# Reading a nanobody interface on phosphoribosyl-AMP cyclohydrolase

The starting design is a nanobody whose position on its target is uncertain: the prediction does not settle on any one way for the two to meet. The target is phosphoribosyl-AMP cyclohydrolase, an enzyme of histidine biosynthesis.

Target sequence: MEEFDVDLDFGGAGHTDDGDGLVAVIAQDADSRDVLMLAYATREAVARTATTGRAHYYSRSRDELWEKGATSGNTQSVDEIRVDCDGDALLYLVAQTGGACHTGHESCFHRTLDGDTVGDQVFDPDDAY

Starting nanobody: QVQLQESGGGLVQPGGSLRLSCAASGFTFSLSNMRWYRQAPGEEREFVAFIGVDGDITNYADSVKGRFTISRDNGKNTLYLQMNSLKPEDTAVYFCVAARPLRPRSWGQGTQVTVSS

Backbone model:
């Protein structure tokens, strides 16, 4: 069981199929401060992130823990982890290699509600995936 | 205590070269992402270069790409910045910055680089 100085409310963002609690995680570029993605993490994912310095998340759709970019090379090296005031969300300040989104964009938040594309595509997803 | 001590700054003519060093202690250097930032008078601190823990991943500000090279020697706990083809616009105080998961970034005191004819 990994211990942190700050109380985290695992479960505040839901649970895995096995009943493990989740927190929400926002990844933000540590230098540009662009918001890159929103994902989820179990206690184990957070502990691995803190130990290795590489961002780990929990995929609800695949029901598994995963390291961002382990296959694609679009990794997130974590500079700092911050906790929201309720303890149910985290901010990963990261150095993003390539783009955070499988579409090749720097950020997964690259579409407006009206459907326009914003932000830069920084790699060709056909070359990376 | 975390210590970051920059060195290698100085006065240099345009087109010249300098190599900055940052000696690190008080933390596990090999597990920290490292950066150089700079600050010119009257301006905010500006990102210059990034190097990841393994040294394989680097990134540079557009203004220095192709002229500056960041590197690290984890055996010596030292970060470097090789600065070639220096321009007057590169004049600034250069800061070594260490990332520490679970803790705020640590900043060195800076070393002055002056590019002037």
């Amino acid at each position: 069981m990994e211990e942190f100085d700050v109380d985290l409310d695992f479960g505040g963002a839901g649970h895995t199929d096995d009943g493990d609690g989740l927190v929400a995680v926002i990844a933000q570029d540590a230098d540009s401060r662009d918001v890159l993605m929103l994902a989820y993490a179990t206690r184990e994912a957070v502990a691995r992130t803190a130990t290795t310095g590489r961002a780990h998340y929990y995929s609800r759709s695949r029901d598994e823990l995963w390291e961002k970019g382990a296959t694609s090379g679009n990794t997130q090296s974590v500079d700092e982890i911050r906790v929201d005031c309720d303890g149910d969300a985290l901010l990963y300040l990261v150095a993003q290699t390539g783009g955070a989104c499988h579409t090749g964009h720097e950020s997964c938040f690259h579409r407006t509600l009206d459907g326009d594309t914003v932000g830069d595509q920084v790699f060709d997803p056909d070359d990376a995936y | 205590q975390v210590q970051l001590q920059e060195s290698g700054g100085g006065l240099v003519q345009p087109g010249g070269s300098l190599r900055l060093s940052c000696a690190a202690s008080g933390f596990t250097f090999s597990l920290s992402n490292m950066r150089w930032y700079r600050q010119a008078p009257g301006e905010e601190r500006e990102f210059v270069a990034f190097i990841g823990v393994d040294g394989d991943i680097t990134n540079y500000a557009d203004s220095v790409k192709g002229r500056f090279t960041i590197s690290r020697d984890n055996g010596k706990n030292t970060l470097y910045l090789q600065m070639n083809s220096l321009k007057p616009e590169d004049t600034a105080v250069y800061f070594c910055v260490a990332a520490r998961p679970l803790r705020p970034r640590s900043w060195g005191q800076g070393t002055q680089v002056t590019v002037s004819s």

Every structure and effect on binding here is computed, so take each as a plausible estimate and not as a measurement. Residues are numbered sequentially along each chain, without an antibody numbering scheme. Each variant makes one replacement in the best design so far, called the incumbent, and is compared with it.

## Around the three binding loops

Problem: The binder's P101 lies in CDR3, the third binding loop, and has no assignable partner. What happens when P101S trades its rigid ring for a small polar side chain?

Solution: The replacement is predicted to impair binding, and the nanobody's placement stays uncertain. Proline restricts the backbone, so serine may loosen the loop.

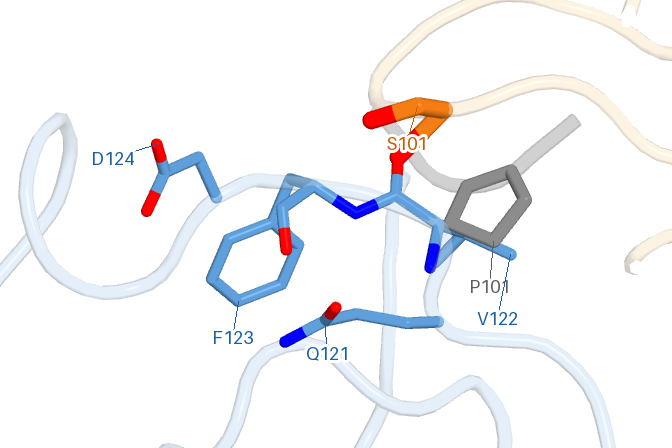
P101S near target Q121, V122, F123 and D124, with the old binder laid onto the new pose, the old side chain gray, the new one orange and target residues blue. The close-ups each come from a single predicted structure, whose polar contacts are dashed; the text goes by what most predictions agree on, which may be fewer bonds.

Problem: Binder A99, also in CDR3, likewise has no reliable contacts. How does removing its methyl group with A99G fare?

Solution: This is computed to be unfavorable. No dependable pose emerges, although glycine's extra flexibility could make the loop costlier to order.

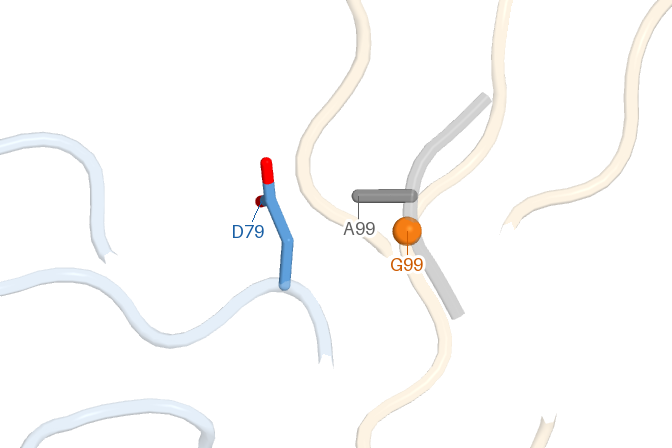
A99G shown with target D79.

Problem: The partners of binder L102 in CDR3 are unknown. What does the larger, aromatic side chain of L102Y do?

Solution: Tyrosine is predicted to impair binding. With the complex still unresolved, contacts cannot say why.

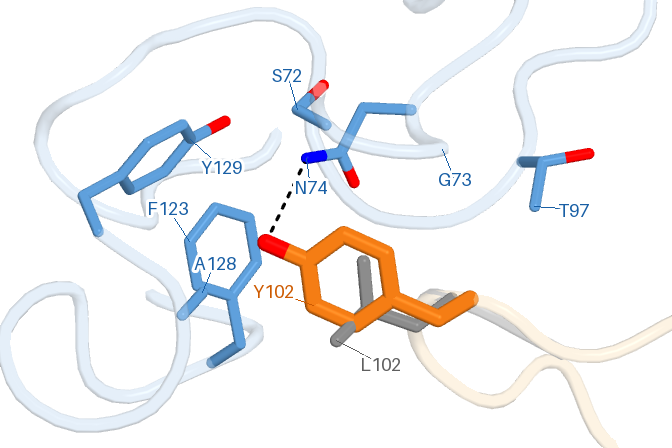
L102Y with target residues including N74, T97, F123 and Y129, the old binder laid onto the new pose.

Problem: Binder R35, in CDR1, has no partner that can be named in the starting design. What follows when R35D reverses its charge?

Solution: The reversal is computed to be unfavorable, and the placement remains ambiguous. The target is rich in acidic residues, so it may repel an added carboxylate.

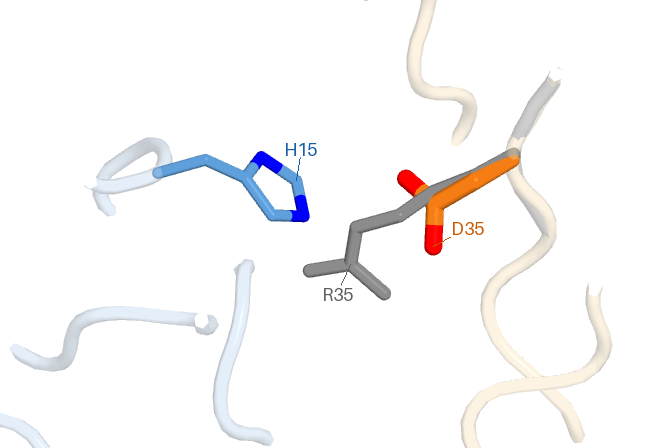
R35D beside target H15, the old binder laid onto the new pose.

Problem: Return to binder P101, still without defined contacts. How does P101H, which offers an imidazole ring, compare with the incumbent?

Solution: Histidine is predicted to impair binding and yields no trustworthy pose. Its ring does not close onto the backbone as proline's does, which may be what matters.

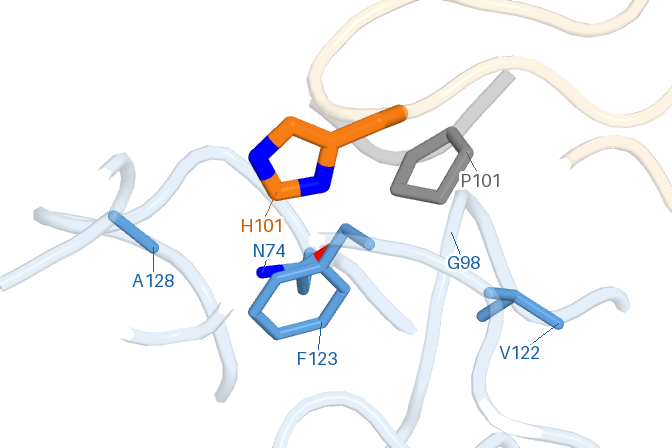
P101H with target residues including N74, G98 and F123, the old binder laid onto the new pose.

Problem: In CDR2, binder I57 has no established partner. What comes of I57Y, which adds bulk and a hydroxyl?

Solution: The variant is computed to be unfavorable. Its orientation is too uncertain to support a structural explanation.

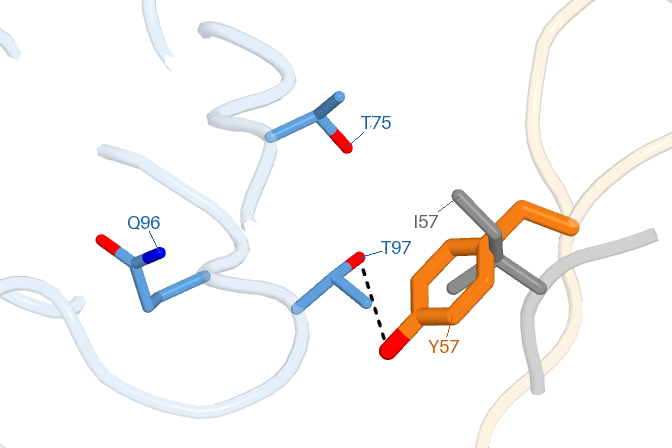
I57Y shown with target T75, Q96 and T97.

Problem: P101R puts a long, positive side chain in place of the binder's CDR3 proline, whose contacts remain undefined. How does that suit an acidic target?

Solution: It is predicted to impair binding, again without a settled pose, so the starting design remains the incumbent. Complementary charge apparently does not make up for losing proline here.

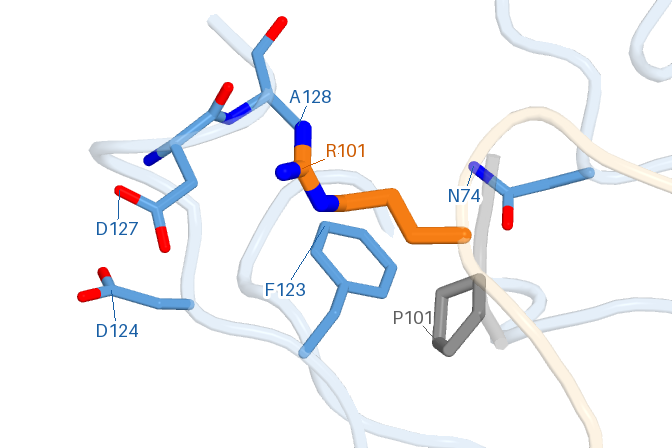
P101R with target residues including F123, D124 and D127, the old binder laid onto the new pose.

Problem: Binder R103, further along CDR3, has no reliable contacts either. R103K keeps the charge but exchanges a broad guanidinium for a compact amine. Does that matter?

Solution: The replacement is predicted to improve binding, and R103K is carried forward. The nanobody now has a defined placement, in which K103 only grazes target D79 and E80. Such light contact does not explain the gain, though lysine may be easier to accommodate.

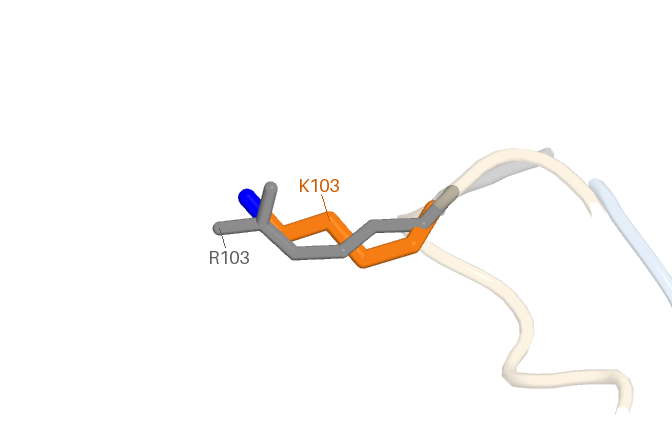
R103K, with no target residue close enough to be drawn.

## CDR2 and the surface it faces

Problem: In the new incumbent, binder V53 in CDR2 makes no consistent contact with the target. What happens with the longer, charged side chain of V53R?

Solution: This is computed to be strongly favorable, and V53R joins R103K in the incumbent. Binder R53 hydrogen bonds to the backbone of target T51 and T52, while binder P101 gains packing against target A50. T51 and T52 end a helix, where backbone carbonyls are typically left exposed. Arginine probably has both the reach and the hydrogen bond donors to cap them.

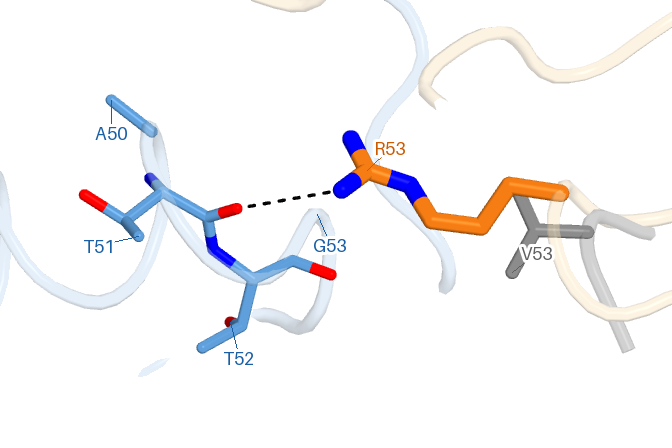
V53R shown with target A50, T51, T52 and G53.

Problem: Binder F50, at the start of CDR2, rests against A95 on a target strand. How does the polar, flexible side chain of F50Q fare?

Solution: Glutamine is predicted to impair binding severely, and the nanobody can no longer be placed reliably. The phenyl ring probably supplies a firm, nonpolar surface that seats the binder on the strand. F50 stays.

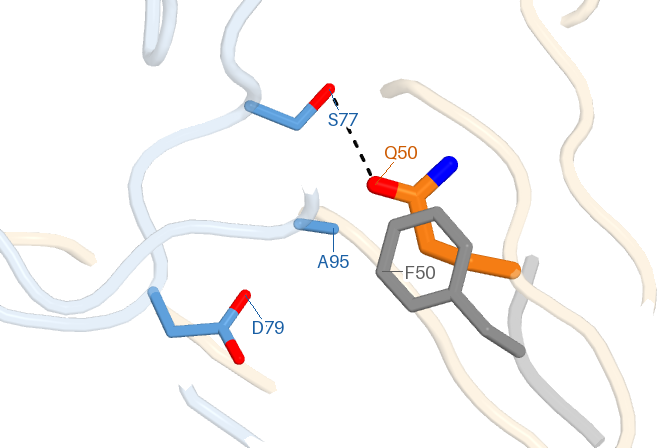
F50Q shown with target S77, D79 and A95.

Problem: Binder I57 now brushes T75 and T97, both in target loops. What does the aromatic ring of I57F do there?

Solution: The change is computed to be unfavorable. F57 does pack against target T97, but binder R53 loses its hydrogen bond to the backbone of target T51. Tyrosine also fared worse than isoleucine, so a bulky ring here may disturb how CDR2 sits.

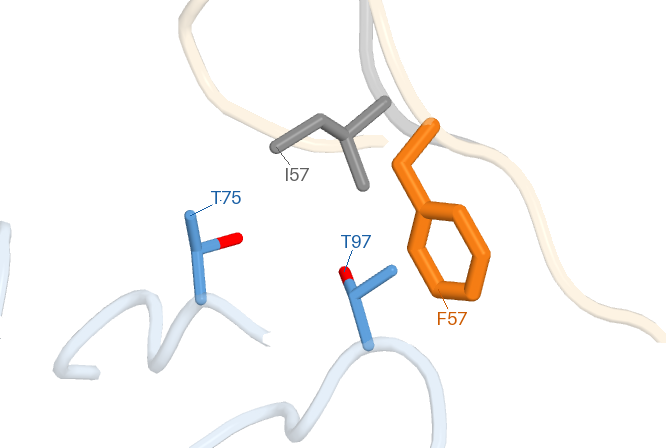
I57F shown with target T75 and T97.

Problem: Binder R53 hydrogen bonds to the backbone of target T51 and T52. What follows when R53L offers a branched hydrocarbon instead?

Solution: Leucine is predicted to impair binding, so arginine stays. L53 lies against target G53, R54 and S77, and binder L31 gains contact with target T52. However, leucine's side chain cannot donate hydrogen bonds. Target D31 also loses its packing with binder R35 and F47 and its hydrogen bond from binder Y37, suggesting that the change shifts the wider interface.

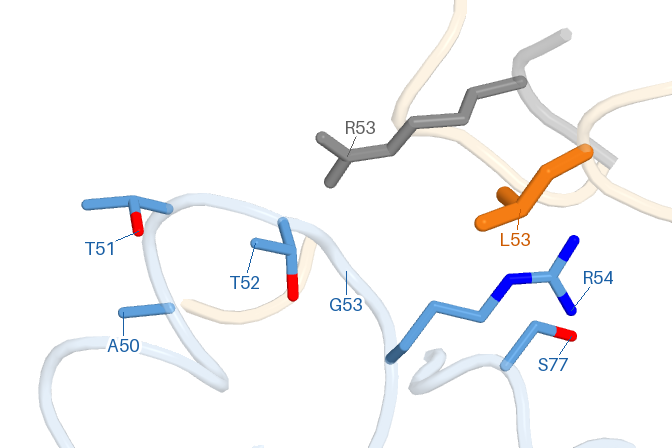
R53L with target residues including T51, T52, G53, R54 and S77.

## The target's strands and neighboring loops

Problem: In the incumbent, binder P101 nestles against target A50 and I81 and shares a backbone hydrogen bond with I81. How does P101V, nonpolar and similar in size, compare?

Solution: Valine is computed to be unfavorable. It keeps both interactions with I81 and adds a backbone hydrogen bond with target D79, but gives up the packing on A50. Binder R53 leaves target T51 and T52 for target G53 and S77, and binder R35 stops packing against target D31. Since serine, histidine and arginine also fell short, proline's constrained shape probably helps position the loop.

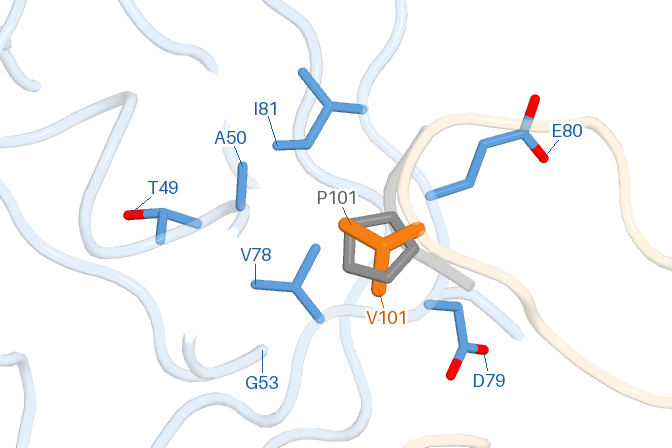
P101V with target residues including A50, G53, D79 and I81.

Problem: Binder G52, just before R53 in CDR2, has no persistent target contact. What happens when G52N gives it a small amide side chain?

Solution: Asparagine is predicted to improve binding, and G52N enters the incumbent. N52 only skims S77 on a target strand, while binder N33 loses its hydrogen bond to that serine. These contacts do not account for the gain. One possibility is that replacing glycine steadies CDR2.

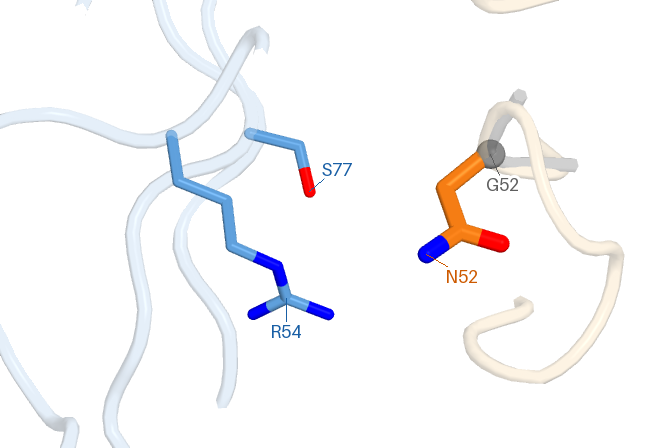
G52N shown with target R54 and S77.

Problem: Binder R105 in CDR3 forms salt bridges with target D31 and D79 and hydrogen bonds to the backbone of target A30. What does R105K, with the same charge, do?

Solution: Predicted binding is essentially unchanged, and the incumbent keeps R105. Lysine loses those interactions and makes only glancing contact with target E80, so the contacts alone would suggest a cost. Binder R35 pairs with the same aspartates in the incumbent, which may make those of R105 partly redundant.

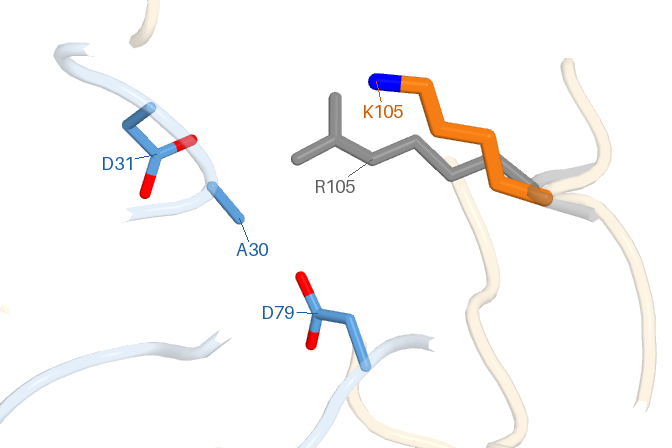
R105K shown with target A30, D31 and D79.

## The interface as a whole

The best design is R103K + V53R + G52N. Together these replacements are predicted to improve binding greatly over the start, and the modelled interface is well defined.

Final nanobody: QVQLQESGGGLVQPGGSLRLSCAASGFTFSLSNMRWYRQAPGEEREFVAFINRDGDITNYADSVKGRFTISRDNGKNTLYLQMNSLKPEDTAVYFCVAARPLKPRSWGQGTQVTVSS

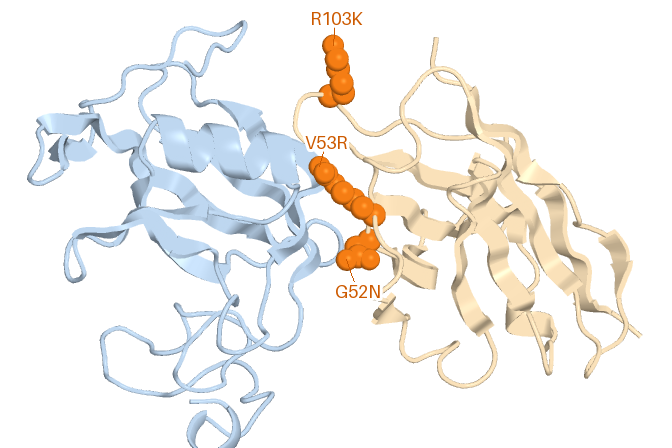
The whole final complex, with the target pale blue, the binder pale orange and side chains that differ from the start as orange spheres.

The predictions favor a binder that covers three neighboring features of the target: the helix end at A50 to T52, the strand surface formed by S77 to I81 and A95, and the acidic pair D31 and D79.

At the helix end, they favor a long hydrogen bond donor at binder position 53, where arginine outranks valine and leucine. Beside it, asparagine is preferred to glycine at position 52. Binder P101 and L102 supply nonpolar packing against target A50.

Along the strands, they favor aromatic packing from binder F50 onto target S77 and A95. Binder R100 and P101 pair their backbones with target D79 and I81, while binder A99 packs against D79 and binder N33 hydrogen bonds to D79 and the backbone of target V78.

At the acidic pair, the favored design offers salt bridges from binder R35 and R105, with framework residues Y37 and F47 adding a hydrogen bond and packing at target D31. Lysine does about as well as arginine at binder position 105 and is preferred at 103.

The predictions disfavor glutamine at binder position 50 most clearly. They also argue against replacing P101 or putting an aromatic ring at 57 and, judging only from designs of uncertain placement, against aspartate at 35, glycine at 99 and tyrosine at 102. New local contacts tend not to pay when they cost the hydrogen bonds to the target's helix end.